Researcher: The target is a YlbF family regulator from Bacillales, and the starting design is a 75-residue minibinder.

Target sequence: MRPKPNMDEIREKTEELCQLILDQEAFPKLRAMITDFYADEAAMSLYNETLEKQRALQQKQQQGYQLTREEINIFEEAREKIYLNPVSRDYLYGSQELDAIQDLVIKYVLKTIELERIPMEEDLEDQGCGCGGGGSCGCGGH

Starting binder: MSLSEIIRLKKRLMEEAEEQFESDMKNFLEKVEESGGEDDDEDDIEANKRVIEDNYFWSQPAVRKLIFQLLKALS

Predicted structure:
Amino acid sequence: MRPKPNMDEIREKTEELCQLILDQEAFPKLRAMITDFYADEAAMSLYNETLEKQRALQQKQQQGYQLTREEINIFEEAREKIYLNPVSRDYLYGSQELDAIQDLVIKYVLKTIELERIPMEEDLEDQGCGCGGGGSCGCGGH
Amino acid sequence: MSLSEIIRLKKRLMEEAEEQFESDMKNFLEKVEESGGEDDDEDDIEANKRVIEDNYFWSQPAVRKLIFQLLKALS
């Protein structure tokens, strides 16, 4: 009595999509960035230390304090160490690129269900993807 | 923790991070306006905004790292 989609057909096409992802020339390189980071205790330790400093500053900002230049400088120095370490820098890049694949696929599926049609590119960009025109650099535009 | 639960956790944590960023930026800019710009150095204001932006930027890989570890532990 209750309607159900044909999940076998959906699964088959999803597997084809996953194979296309695996076939991207960049994919093994991006994955290596992730696995290299997890194998590098020094890079992981530096990354975790930076996150701890970031959290402390965030707590101060949430309490309503403007951060001093010294506090900002301490964080910026820790962040710079991340970018100077090629393993941690590559981890940030590779994790972001792999997540973008997930985000694209999820947005297509969610928008297809919402719109009851295949979305156009503008349907996927509705979270403010214009940094210079009042959009947000994190896609939270106004 | 099931695969489905991990996927929902990722979505929730990413949404919370974005909401926190919007709130932090709004609250900071309101406090700047309330002080009436009393000799506040424009460079200091921009540096504080950059930290708020960096909080959001760093939250994304932190969530990805947690999710990756949970997925690995699931298998």

How does it sit?

Modeller: All structures and outcomes here are predicted, not measured. The binder has two helices and engages mainly through the second. Its Val51 lies against target Leu57, Gln61, Leu67 and Ile72, its Trp58 among target residues including Tyr47, Ile82 and Leu92, and its Phe68 on target Tyr38. Binder aspartates form salt bridges with target Arg69 and Arg79, while binder Lys10 and Arg64 pair with target Asp99.

Researcher: The first round gives the binder asparagine in place of Phe28 and phenylalanine in place of Val51. What happens?

Modeller: It comes out behind in the prediction, so the starting design stays. Binder Phe28 originally rests on target Gln66, and a ring at 51 might crowd valine's niche, but the variant cannot be placed reliably enough to tell.

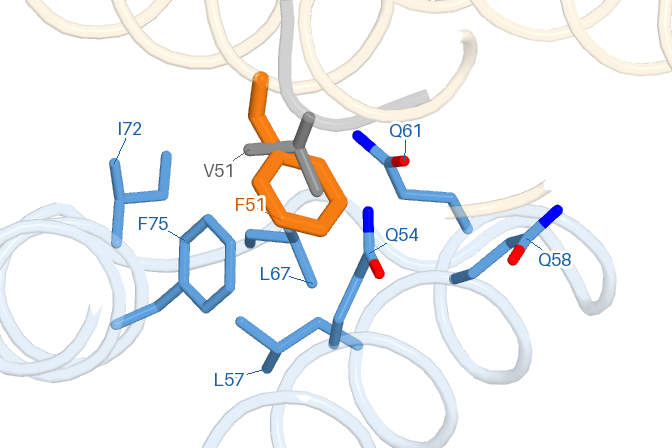
Phenylalanine in place of Val51 near target Leu57, Leu67 and Ile72, with the old side chain gray, the new orange and target residues blue. Here and below, any dashes link polar atoms that lie close in one sampled model; the text goes by what most predictions agree on, which may be fewer bonds.

Researcher: What about arginine in place of Lys31 and tyrosine in place of Asp40?

Modeller: That pair is expected to enhance affinity and is carried forward. On the first helix, lysine only grazes target Gly64, whereas arginine lies against it and hydrogen-bonds to the target's Gln61 backbone. In the loop, tyrosine gives target Gln66 a broad surface where aspartate hardly reaches. Either swap could be responsible.

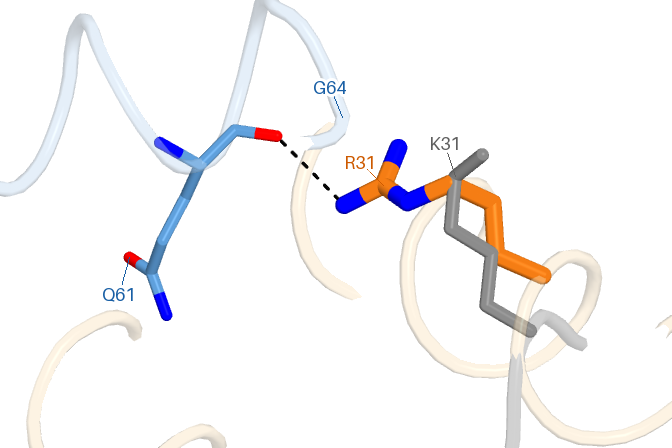
Arginine in place of Lys31, with target Gln61 and Gly64.

Researcher: Asparagine in place of Tyr40, with tryptophan in place of Asn55?

Modeller: Predicted binding is about level, so neither is kept. Binder position 40 lets go of target Gln66, though binder Asn48 picks it up. At 55, the hydrogen bond shifts from target Gln54 to Gln58. Gains and losses may cancel.

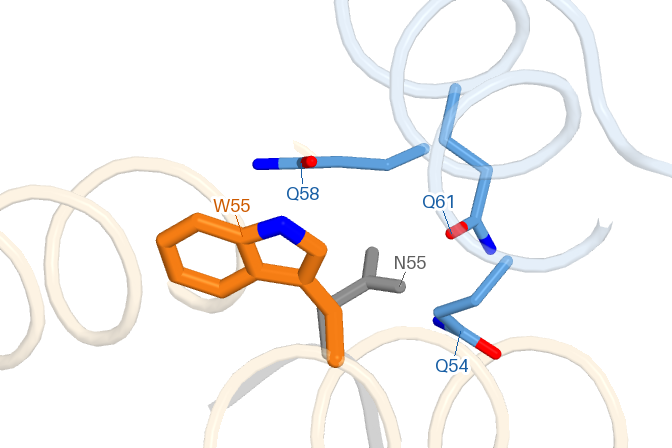
Tryptophan in place of Asn55, with target Gln54, Gln58 and Gln61.

Researcher: And lysine in place of Glu53, plus tyrosine in place of Phe68?

Modeller: The modelled interaction hardly changes, and the running best stands. Position 53 has little contact either way, and both rings at 68 cover target Ile34 and Tyr38.

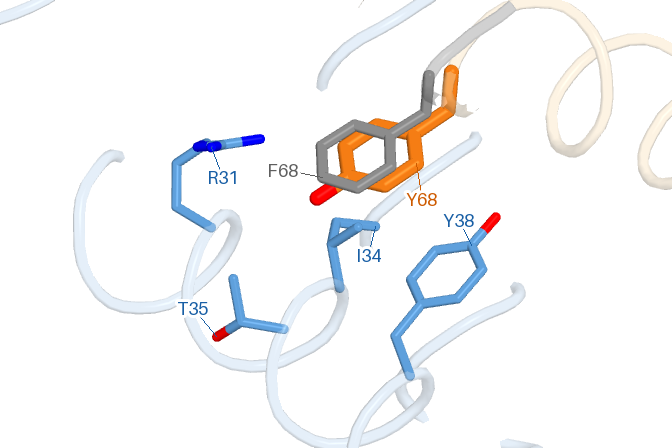
Tyrosine in place of Phe68, with target Ile34 and Tyr38.

Researcher: What does serine in place of Pro61 do?

Modeller: It makes a far better predicted binder, the new running best. Proline leans on target Leu92, while serine sits against target Tyr47 and hydrogen-bonds to it through both backbone and side chain. Binder Trp58 also trades target Arg79 for Thr50, and binder Lys65 gains target Phe37. The new bonds plausibly explain the gain, and removing a proline may also relax the second helix.

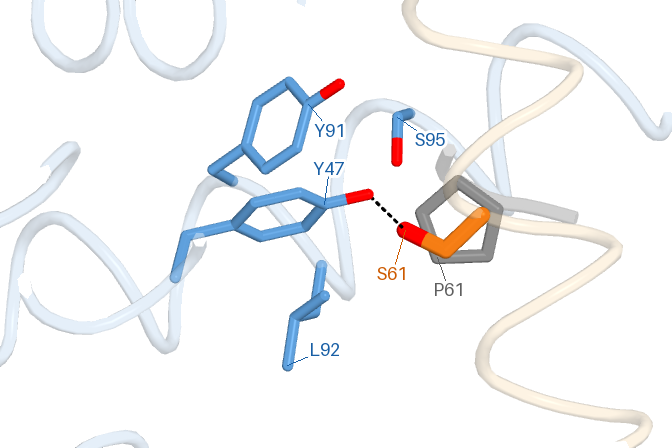
Serine in place of Pro61, with target Tyr47 and Leu92.

Researcher: How about leucine in place of Gln20 and glutamine in place of Arg31?

Modeller: They roughly tie with the running best in the prediction and are dropped. Position 20 still only skims target Gln58 and Gln62. Position 31 loses its bond to the target's Gln61 backbone, suggesting that bond is dispensable here.

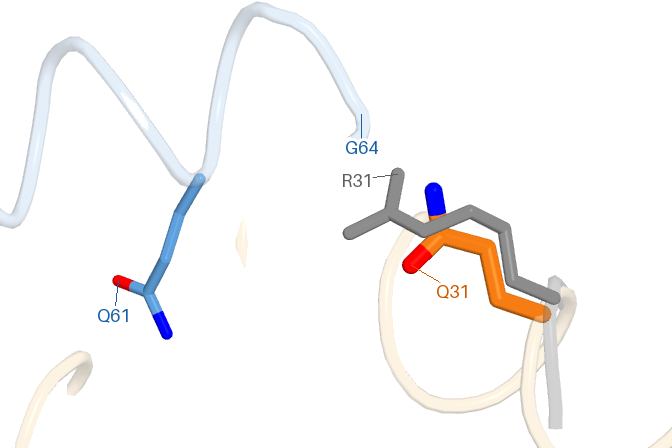
Glutamine in place of binder Arg31, with target Gln61 and Gly64.

Researcher: Leucine in place of Val51, together with glycine in place of Phe68?

Modeller: This round is computed to be neutral, so nothing carries over. Leucine keeps target Leu57 and exchanges Gln61, Leu67 and Ile72 for Phe75. Glycine abandons target Ile34 and Tyr38. The contacts don't explain why so much lost packing costs so little.

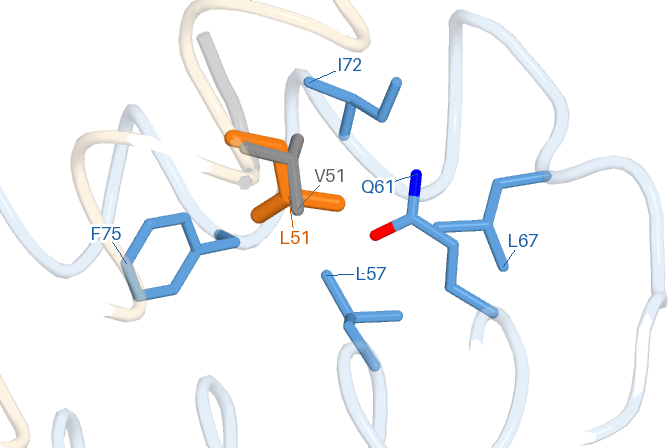
Leucine in place of Val51, with target Leu57, Ile72 and Phe75.

Researcher: And glycine in place of Lys65?

Modeller: Expected affinity is much the same, and lysine stays. It lies along target Phe37, Tyr38 and Tyr47, whereas glycine merely brushes target Tyr38 and Tyr91. That packing appears to add little overall.

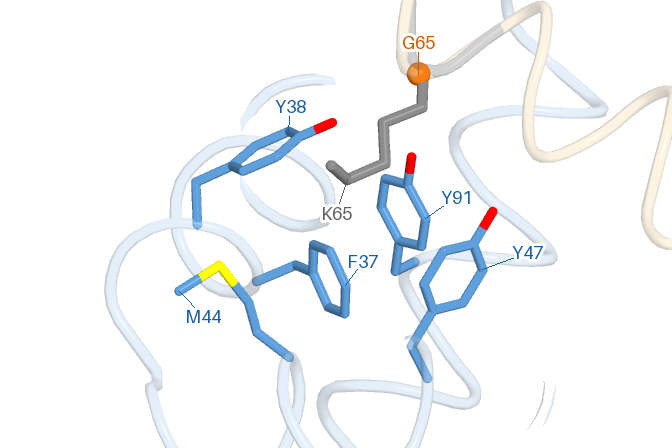
Glycine in place of Lys65, with target Phe37, Tyr38 and Tyr47.

Researcher: What comes of tyrosine in place of Lys10 and threonine in place of Asp44?

Modeller: The modelled interaction gets weaker, so both are discarded. Tyrosine hydrogen-bonds to target Asp99 but loses lysine's salt bridge there and its bond to target Gln102. Threonine settles on target Gln66, which aspartate scarcely meets. The lost charge pair is a plausible cause, though it isn't isolated.

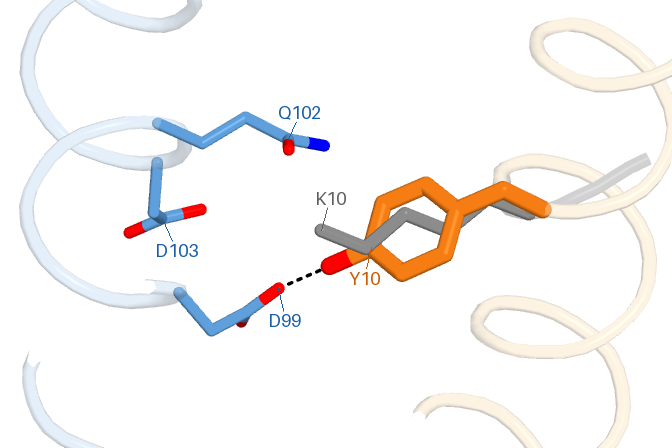
Tyrosine in place of Lys10, with target Asp99 and Gln102.

Researcher: Tryptophan in place of Arg50, and valine in place of Lys65?

Modeller: That design falls far behind in the prediction and is set aside. Tryptophan removes a positive charge beside target Arg79 and lies against target Phe75, Glu76 and Arg79. Valine exchanges target Phe37 for Tyr91. These contacts don't account for the drop, though tryptophan's bulk or valine's low helix preference might contribute.

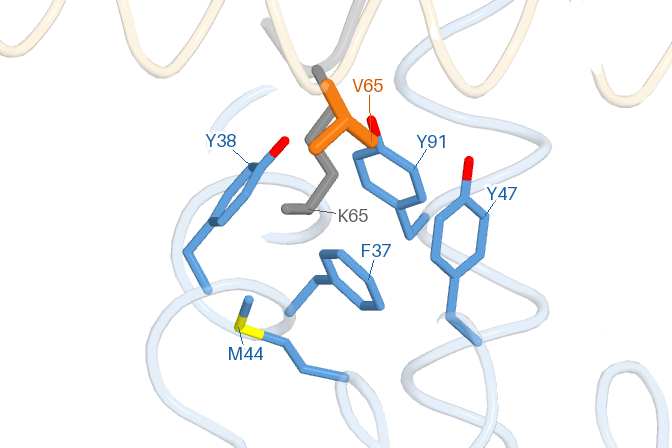
Valine in place of Lys65, with target Phe37, Tyr38, Tyr47 and Tyr91.

Researcher: How does asparagine in place of Glu53 fare?

Modeller: It makes no real difference to the prediction and isn't adopted. Glutamate has no lasting partner, and asparagine only grazes Gly138 and Cys139 in the target's glycine-rich tail.

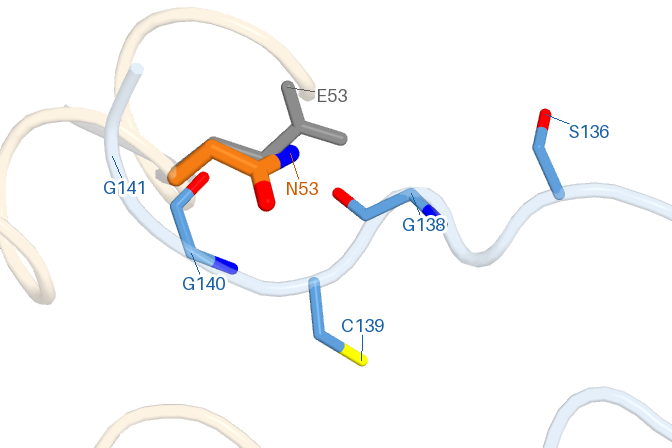
Asparagine in place of Glu53, with target Gly138 and Cys139.

Researcher: And methionine in place of Arg50?

Modeller: Computed binding holds steady, as does the running best. Methionine removes the like charge near target Arg79 but hardly reaches target Glu76, so that repulsion seems minor.

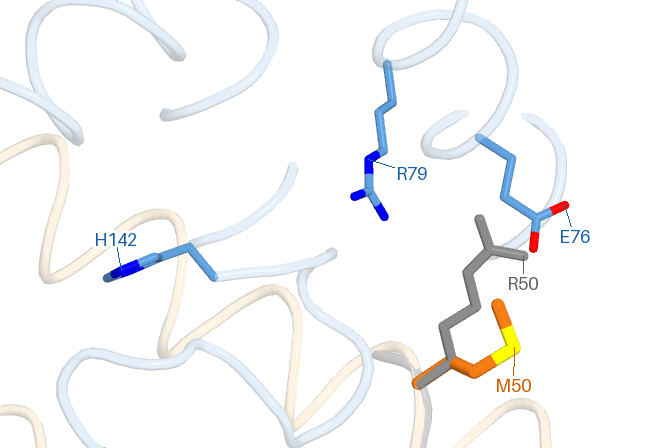
Methionine in place of Arg50, with target Glu76 and Arg79.

Researcher: Alanine in place of Asp44, with arginine in place of Ala47?

Modeller: The prediction is essentially unmoved, and neither is retained. Both original residues touch the target only lightly in the running best. Alanine at 44 has no stable contact, while the new arginine lies against target Arg69, where repulsion may offset packing.

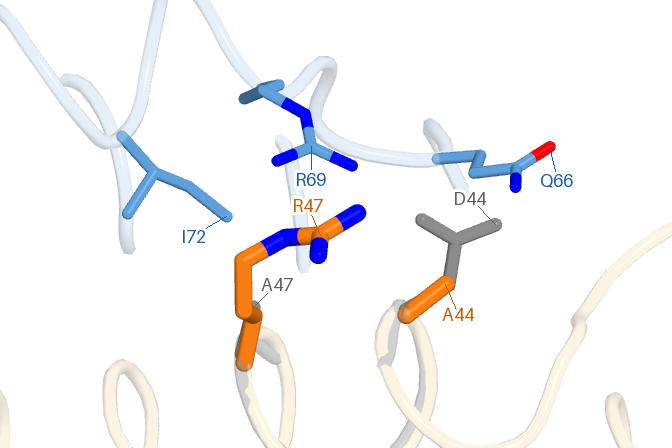
Arginine in place of Ala47 and alanine in place of Asp44, with target Gln66, Arg69 and Ile72.

Researcher: What about methionine in place of Val51 and glutamate in place of Asp54?

Modeller: The pair is computed to be favorable and joins the running best. Flexible methionine keeps target Leu57, Gln61 and Leu67, giving up Ile72 for the target's Gln54 and Phe75. Glutamate preserves the salt bridge to target Arg79 and adds packing against it, while binder Asn48 gains a bond to the target's Leu67 backbone. Longer side chains may fill this region better, but neither swap can be credited alone.

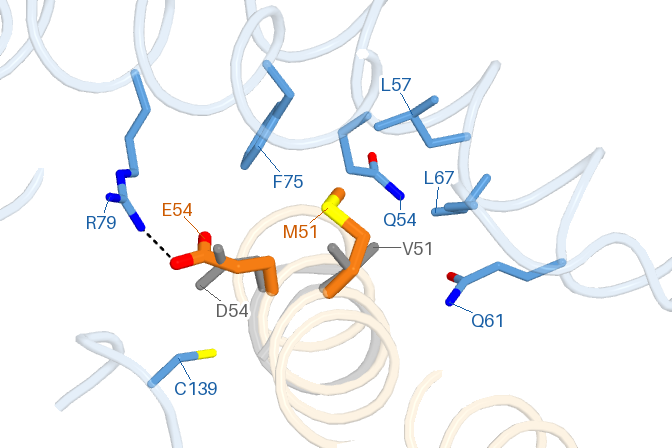
Methionine in place of Val51 and glutamate in place of Asp54, with target Leu57, Phe75 and Arg79.

Researcher: And valine in place of Met51, with glutamate in place of Ser61?

Modeller: That is expected to reduce affinity sharply, so both are rejected. Valine returns to its earlier contacts. Glutamate keeps the backbone bond to target Tyr47 but loses the side-chain bond and rests on target Leu92, as proline does. Binder Ala62 also loses its bond to that tyrosine. This fits an important role for serine, although position 51 changes too.

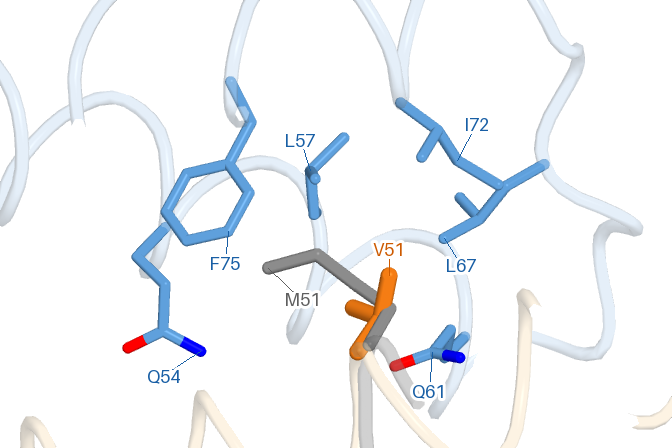
Valine in place of Met51, with target Gln54, Leu57, Ile72 and Phe75.

Researcher: What does tyrosine in place of Phe68 do by itself?

Modeller: It gives a comparable predicted binder, and phenylalanine remains. Both rings lie on target Ile34 and Tyr38, and the hydroxyl adds no evident contact.

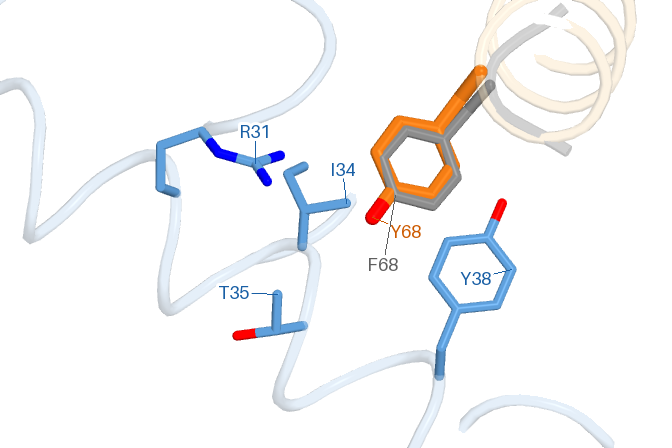
Tyrosine in place of Phe68, beside target Ile34, Thr35 and Tyr38.

Researcher: Which design is best overall?

Modeller: The one carrying Arg31, Tyr40, Met51, Glu54 and Ser61, which comes out far ahead of the start in the prediction, with a confidently modelled interface.

Final binder: MSLSEIIRLKKRLMEEAEEQFESDMKNFLERVEESGGEDYDEDDIEANKRMIEENYFWSQSAVRKLIFQLLKALS

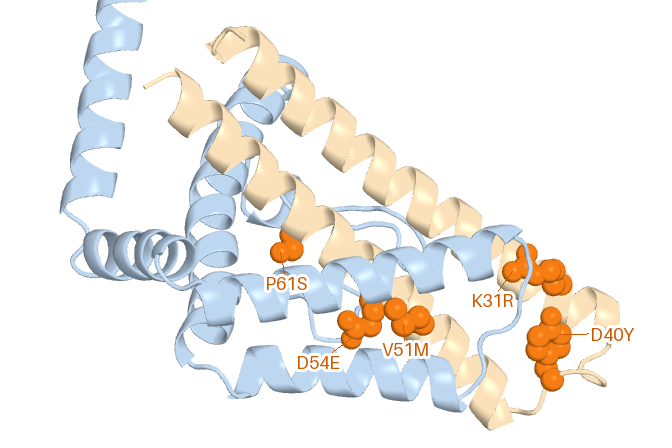
The whole final complex, with the target pale blue, the binder pale orange and side chains that differ from the start as orange spheres.

Researcher: So what does this target want from a binder?

Modeller: Most clearly, the predictions favor a small hydrogen-bonding side chain, serine, at binder position 61 against target Tyr47. As pairs, they favor flexible, hydrophobic Met51 with acidic Glu54 along target Leu57, Phe75 and Arg79, and long, polar Arg31 with aromatic Tyr40 at the target's Gly64 and Gln66. Binder Trp58 sits centrally, though no swap tests it, and a positive charge at binder position 10 seems worth keeping for target Asp99.

Binder positions 53 and 68 look tolerant. The predictions disfavor proline at 61 and the binder combinations Asn28 with Phe51, Tyr10 with Thr44, and especially Trp50 with Val65 or Val51 with Glu61.